Side-chain changes in a nanobody against a Vibrio cystatin domain-containing protein

The target is a cystatin domain-containing protein from Vibrio: MNKVWLVSLTAIATLAGCSQATQPEKDPASISPMCRTEALAGGWSVSELTPEAQQAVDTLLNQMNTASKLKEVNEIRTQVVNGINYAIEFTLENDEVWHAVVYRNLRGDYMIDSVAQRGKLCP

The starting nanobody, numbered sequentially along its chain, is: QVQLQESGGGLVQPGGSLRLSCAASGSISGYPALGWYRQAPGKQREQVATILSLGNTNYADSVKGRFTISRDNAKNTVYLQMNSLKPEDTAVYYCNARKLRKSLKVEESWGQGTQVTVSS

Co-folded model of the target and the binder:
């Protein structure tokens, strides 16, 4: 019944990822490349409401088939890939916050890259 | 903000057809989302059909295959062709135009509505 066993329990603090799971991500830039505040080549950038971004929003809402109408878009971010990814955070008239990613290929076809999920795009 | 005026409603027998028109006071090409909604007595307003600037359309399940939305940007008019009408299609039909402002908030415009009554 040795200290090794107790050490294993304390090492679990590192393994019990309770420390790891708590990686309290106060800094948005440390959480996700999408949420970084610095401009990076090939990274994500805050976007204006361009006609293309409007189409991404329209594609997303049309495919969500939700009874609640859009109240506002909170943020749009873009990433240049072989095409453009649009990360969109939005609020519906029932005050639910959602986010999704829409992909626009080089031919101009829009498709949902990730289905809409509840919550903010960035913590 | 665009002003919208519906027309073409009326009384029709089951199985009949009507074509609704929505005339806009200005260019509709600046409104990426246009649509028709309806409200029956005692019910909430519901989406019937929408059409996007790139031509994508969406329909309520209850009207798919019977109703067709279209837009004519040159005439600044949105249409709803309604075929095989049923008593449950009885409602006031409203034209709607929506766009995002640069503030990312929705600007929405409604017409005054046109009555459609389907009864024998």
């Amino acid at each position: 019944m040795n200290k090794v066993w107790l050490v294993s329990l304390t090492a679990i603090a590192t393994l019990a990822g309770c420390s790891q799971a708590t990686q309290p991500e106060k800094d948005p830039a440390s959480i996700s490349p999408m949420c970084r505040t610095e401009a990076l080549a090939g990274g994500w950038s805050v976007s204006e409401l361009t006609p293309e971004a409007q189409q991404a929003v329209d594609t997303l809402l049309n495919q969500m088939n939700t009874a609640s109408k859009l109240k506002e878009v909170n943020e749009i971010r873009t990433q240049v890939v072989n095409g453009i990814n649009y990360a969109i955070e939005f609020t519906l008239e029932n005050d639910e916050v959602w986010h999704a990613v829409v992909y626009r290929n080089l031919r101009g076809d829009y498709m949902i890259d990730s289905v809409a999920q509840r919550g903010k795009l960035c913590p | 903000q665009v002003q919208l005026q519906e027309s073409g409603g009326g009384l029709v027998q089951p199985g009949g057809s009507l074509r609704l028109s929505c005339a806009a006071s200005g260019s509709i090409s600046g409104y990426p989302a246009l649509g028709w909604y309806r409200q029956a007595p005692g019910k909430q307003r519901e989406q019937v059909a929408t059409i996007l600037s790139l031509g994508n359309t969406n329909y309520a399940d209850s009207v798919k295959g019977r109703f067709t939305i279209s837009r004519d940007n040159a005439k600044n008019t949105v249409y709803l062709q309604m075929n095989s009408l049923k008593p449950e299609d009885t409602a006031v039909y409203y034209c709607n135009a929506r766009k995002l402002r640069k503030s990312l908030k929705v600007e929405e415009s409604w017409g005054q509505g046109t009555q459609v009554t389907v009864s024998s």

All structures and binding changes described here are computed predictions, not experimental observations.

The first variant combines L52I and T57I in CDR2, and it ranks worse than the starting design. Binder L52 lies against target D58, while T57 only grazes target N62. The variant has no reliable pose, so neither change can be singled out, and the starting design remains the template.

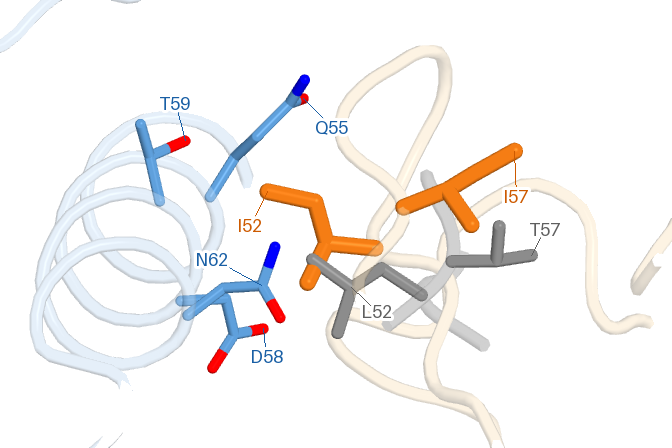
L52I and T57I near target Q55, D58, T59 and N62, with old side chains in gray, new ones in orange and target residues in blue. Dashes in these pictures mark polar contacts in a single prediction; a bond that most other predictions lack is treated as absent in the text.

With R98E in CDR3, the nanobody is predicted to bind better. The arginine makes only glancing contact with target K69 and L70, whereas the glutamate packs against K69 and forms a salt bridge with it. Replacing a like charge with an opposite one probably outweighs the nearness of target E93. Binder Y37 also gains a hydrogen bond to K69, binder L54 moves from target Q55 to T59 and N62, and binder P32 and L52 lose their packing on target Q54 and D58, respectively. This becomes the template.

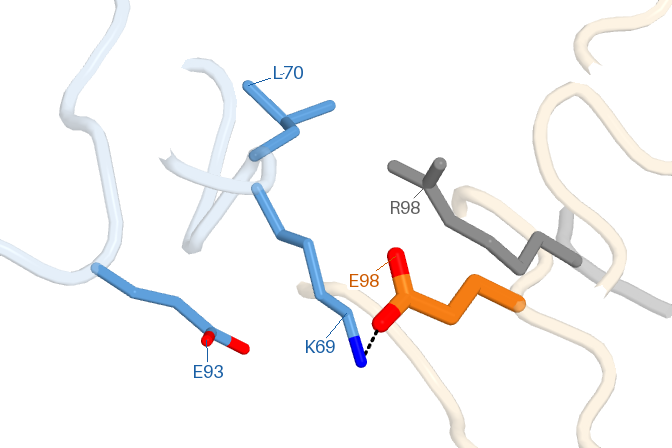
R98E with target K69, L70 and E93.

L104G, also in CDR3, ranks far lower. The leucine rests on target L49 and V73, and its backbone hydrogen-bonds to that of V73. Glycine removes the hydrophobic side chain and adds flexibility. Either could matter in this template, but the variant's pose is too uncertain to tell.

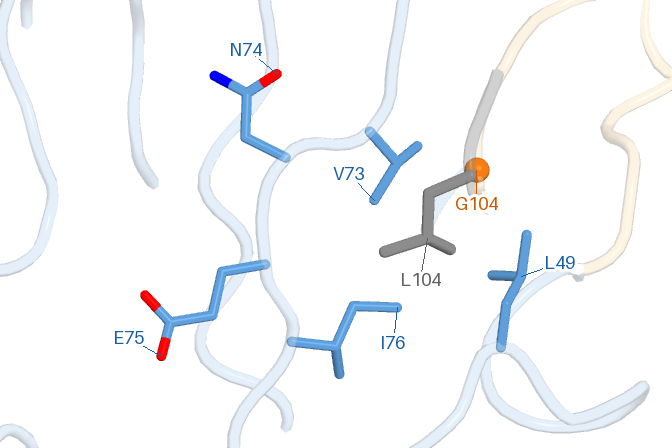
L104G with target L49, V73, N74, E75 and I76.

Pairing L34P in CDR1 with K105R in CDR3 has a strongly negative predicted effect. Binder L34 has no persistent target contact, while K105 forms a salt bridge with target E72. No dependable pose emerges. Arginine keeps the charge, so I suspect the proline of disturbing the nanobody's own fold, though the pair does not separate the two.

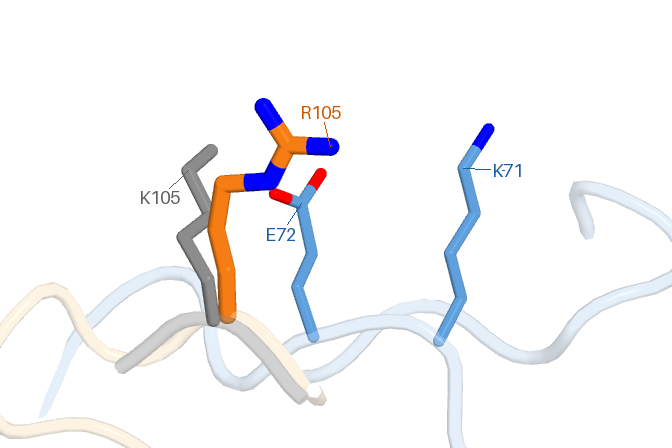
K105R with target K71 and E72.

S103T leaves the ranking about where it was. Neither serine nor threonine at this CDR3 position stays in contact with the target, so the extra methyl group seems to have nothing to act on. The template is unchanged.

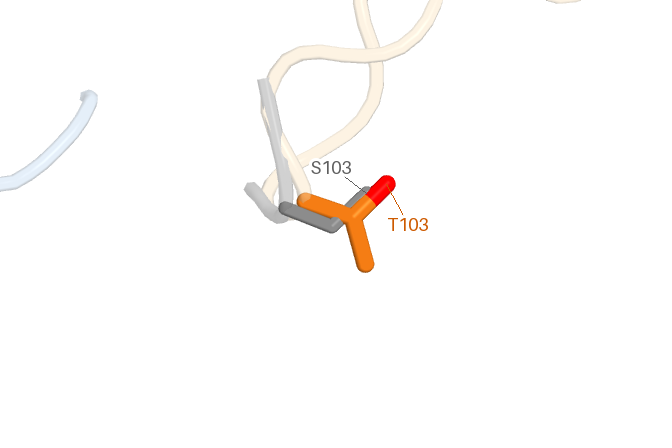
S103T, with no target residue close enough to be drawn.

S53K in CDR2 together with K102R in CDR3 ranks higher. Binder S53 hydrogen-bonds to D58 on the target's helix, and the lysine replaces that with packing and a salt bridge. Binder L54 now reaches D58 too. Meanwhile K102, which just brushes target L49, gives way to an arginine that pairs with target E48. Both changes offer a positive charge to an acidic residue, so the credit cannot be divided. Both enter the template.

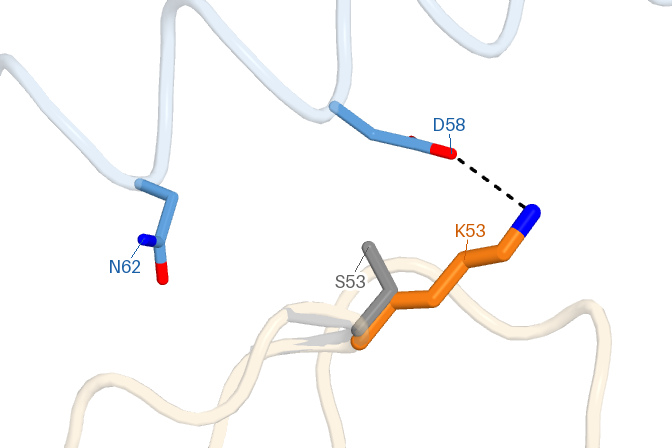
S53K with target D58 and N62.

On this template, L104G with K105R ranks worse. The glycine keeps the backbone hydrogen bond to target V73 but gives up the leucine's packing on L49 and V73, and the arginine engages target E72 just as the lysine did. The lost packing is the apparent cost. New contacts from binder G55, N58 and N96 to target N62, A67 and K69, respectively, do not make up for it.

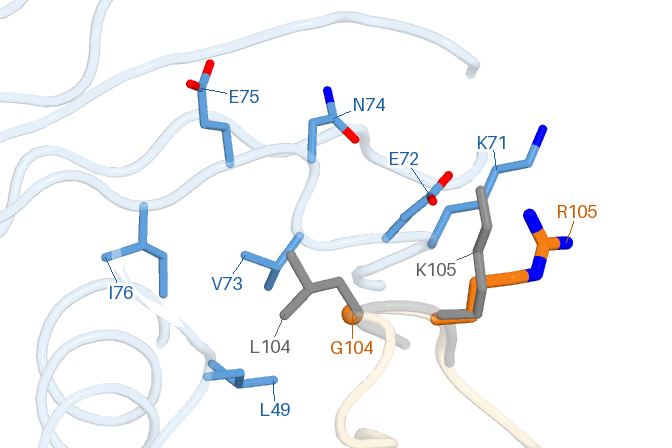
L104G and K105R with target L49, K71, E72, V73, N74, E75 and I76.

For G30N in CDR1 plus K105R, the predicted effect is about neutral. Position 30 has no steady contact either way. This time the arginine loses the salt bridge and only skims target K71 and E72, while binder N58 picks up contacts with target T66 and A67. These may offset each other, and the template stays as it is.

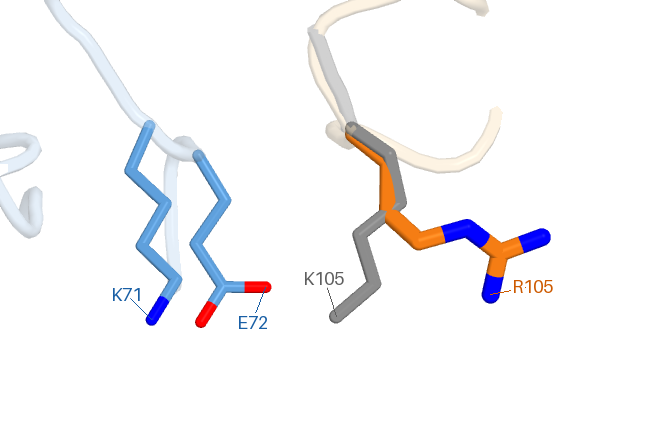
K105R with target K71 and E72.

A variant carrying L52Y and L54T is predicted to bind far worse. In the template these CDR2 leucines cover the target's helix, L52 on L61 and N62, and L54 on D58, T59 and N62. Tyrosine may crowd the first site and threonine may underfill the second, but there is no trustworthy pose to confirm either.

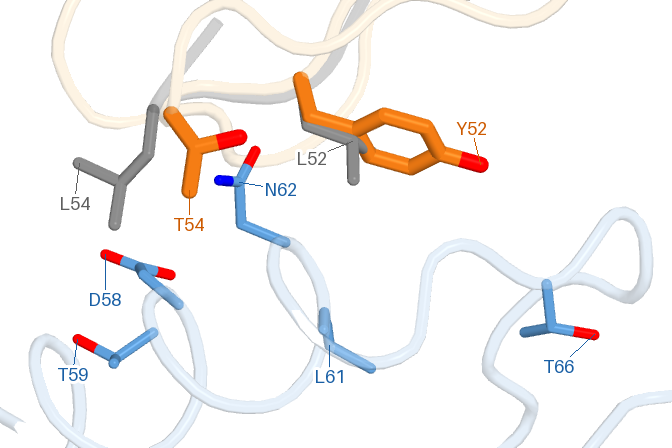
L52Y and L54T, laid onto the earlier design's pose, with target D58, T59, L61, N62 and T66.

L100F with L104F also ranks far worse. Binder L100 sits among target L49, V57 and V73, and L104 shares L49 and V73 with it. The variant cannot be placed with confidence. Phenylalanine is hydrophobic too, which suggests that two bulky, flat rings are the wrong shape for this aliphatic patch.

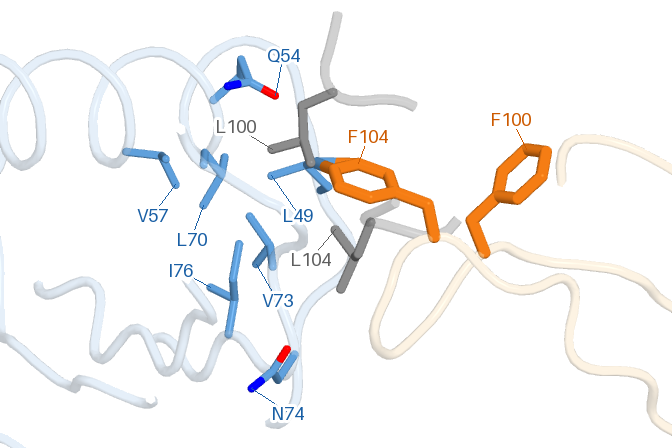
L100F and L104F with target L49, Q54, V57, L70, V73, N74 and I76.

L104V, a more modest change, ranks much lower. The leucine's contacts with target L49 and V73 give way to an uncertain pose. Valine is shorter and branches next to the backbone, so it may fit this stretch of the loop poorly.

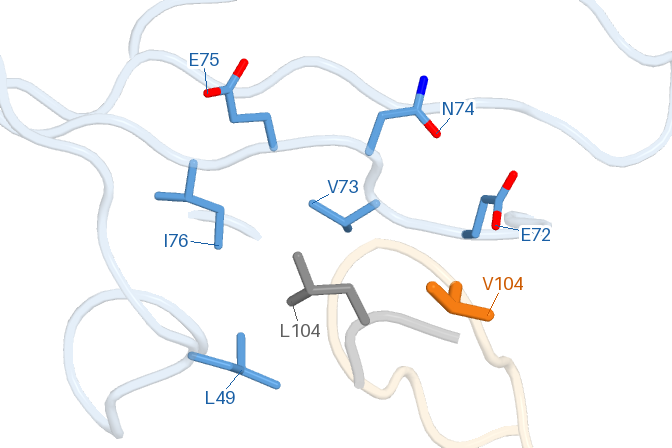
L104V, laid onto the earlier design's pose, with target L49, E72, V73, N74, E75 and I76.

L104G by itself, now on the template containing K53 and R102, is predicted to bind far worse. The backbone bond to target V73 survives and binder L100 gains contact with target L70, but the leucine's packing on L49 and V73 is gone. With the rest of this template as it stands, that packing appears hard to spare.

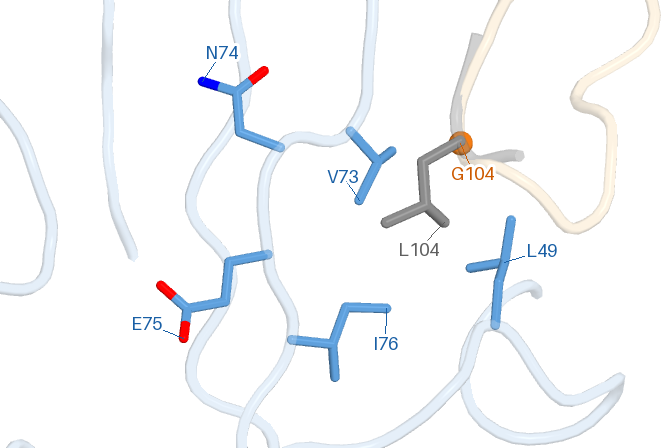
L104G with target L49, V73, N74, E75 and I76.

The predicted effect of L100F alone is strongly negative. Without the leucine against target L49, V57 and V73, no reliable pose is found. This change is therefore damaging even without L104F, presumably because the site has little room for a ring.

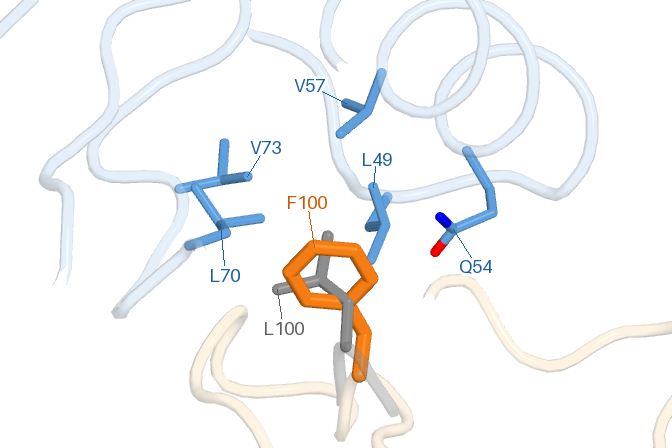
L100F with target L49, Q54, V57, L70 and V73.

L52P combined with L54Y ranks far below the template. Both leucines that pack along the target's helix from D58 to N62 are replaced, and the pose is again unresolved. Proline could distort the CDR2 backbone and tyrosine could be too large, but their effects cannot be separated.

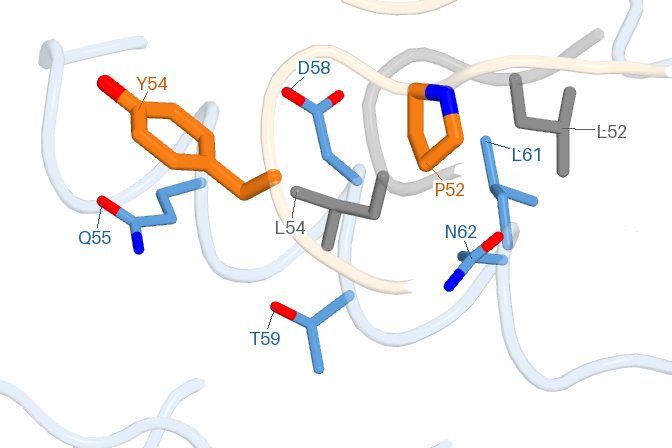
L52P and L54Y with target Q55, D58, T59, L61 and N62.

P32I in CDR1 together with L104G ranks better. Binder P32 hardly reaches target Q54 and D58, whereas the isoleucine packs on target L61, adding a hydrophobic contact on the helix. G104 again keeps only the backbone bond to target V73. Because L104G alone ranks far worse on the same template, P32I is what turns the result around, although a single new contact hardly explains so large a reversal. P32I is not tested with L104 retained, so we cannot say that the glycine helps. Both changes are carried forward.

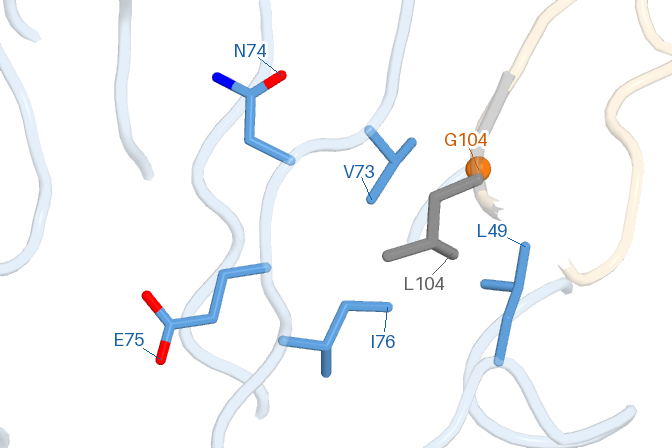
L104G with target L49, V73, N74, E75 and I76.

G30N on its own ranks about level with the new template. Neither glycine nor asparagine has a lasting contact with the target, consistent with the earlier neutral variant that included it. The change is not kept.

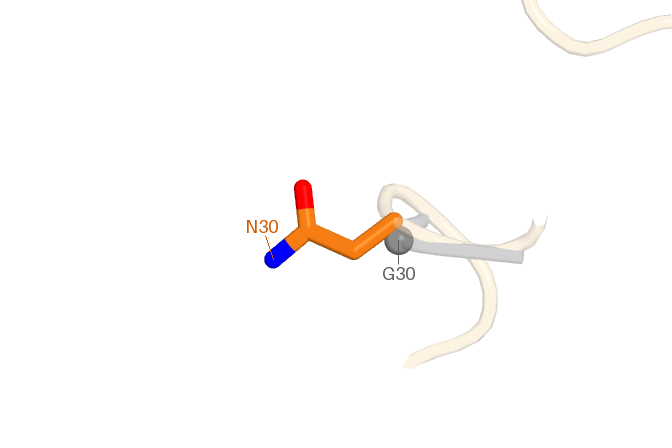
G30N, with no target residue close enough to be drawn.

With L54S and G55S in CDR2, the design is predicted to bind much worse. Binder L54 spans target D58, T59 and N62, but serine reaches only N62, and S55 loses the glycine's faint contact with that residue. The pose shifts, binder I32 leaves target L61, and binder N56 loses its hydrogen bonds to N62. CDR3 gains contacts, L100 with target L70 and R102 with target E48 and L49, but these apparently cannot replace the hold on the helix.

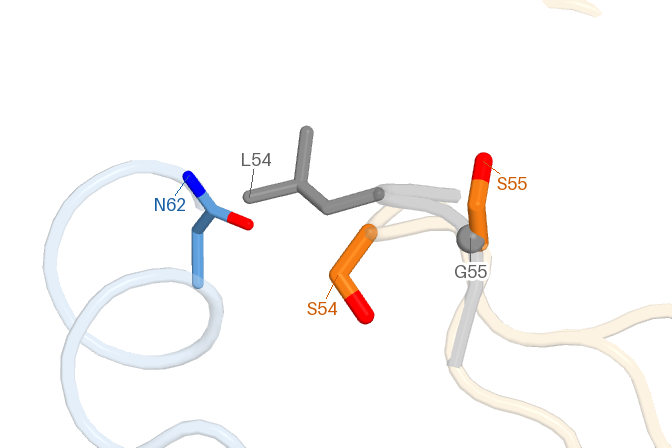
L54S and G55S with target N62, the old binder laid onto the new pose.

I32R with L54Y ranks far lower. The arginine trades the isoleucine's packing on target L61 for contacts with target D58 and L70, including a salt bridge to D58. The tyrosine touches the same three residues as the leucine. Binder Y37 gains packing on target K69, while binder V106 loses its backbone bond to target K71. Since binder K53 already pairs with D58, a second positive charge may be poor payment for the hydrophobic contact, though the tyrosine could share the blame.

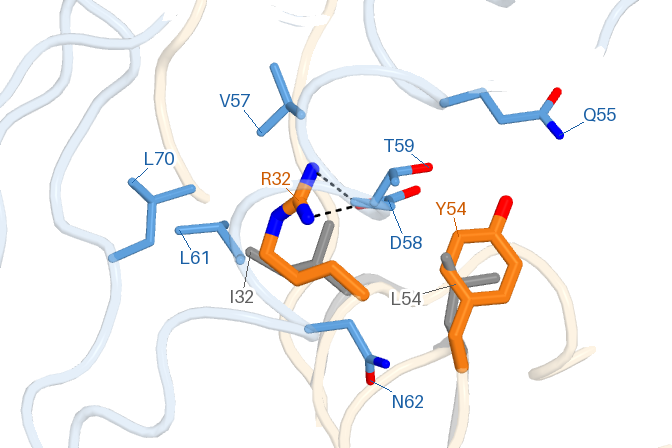
I32R and L54Y with target Q55, V57, D58, T59, L61, N62 and L70.

The best design overall carries P32I, S53K, R98E, K102R and L104G. It ranks far better than the start, and its interface is predicted with confidence.

Its sequence is: QVQLQESGGGLVQPGGSLRLSCAASGSISGYIALGWYRQAPGKQREQVATILKLGNTNYADSVKGRFTISRDNAKNTVYLQMNSLKPEDTAVYYCNAEKLRRSGKVEESWGQGTQVTVSS

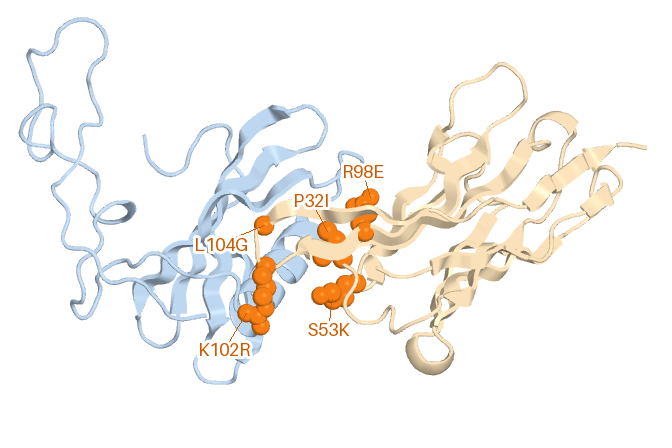
The final complex, with the target in pale blue, the binder in pale orange and side chains that differ from the start as orange spheres.

For this target, the predictions favor aliphatic side chains on the helix: binder I32 and L52 against target L61, and binder L54 across D58, T59 and N62, with binder N56 hydrogen-bonding to N62. In CDR3 they favor leucine at 100, against target L49, Q54, V57 and V73. Binder G104 and V106 make backbone bonds to V73 and K71 of the target's strand, and V106 also packs on target L70 and K71. Glycine at 104 comes out ahead only alongside I32, and without that partner leucine ranks best.

The favored charges complement the target's. Binder E98 and E108, supported by a hydrogen bond from Y37, surround target K69, while binder K53 meets target D58 and K105 meets target E72. The salt bridge from binder R102 to target E48 is absent from the final interface, so it looks less dependable, and the changes tried at binder positions 30 and 103 make little difference. The predictions argue against a positive charge at 98, phenylalanine at 100 and valine at 104. On the evidence of paired changes only, they also disfavor arginine at 32, proline at 34 and the replacements tried for the leucines at 52 and 54.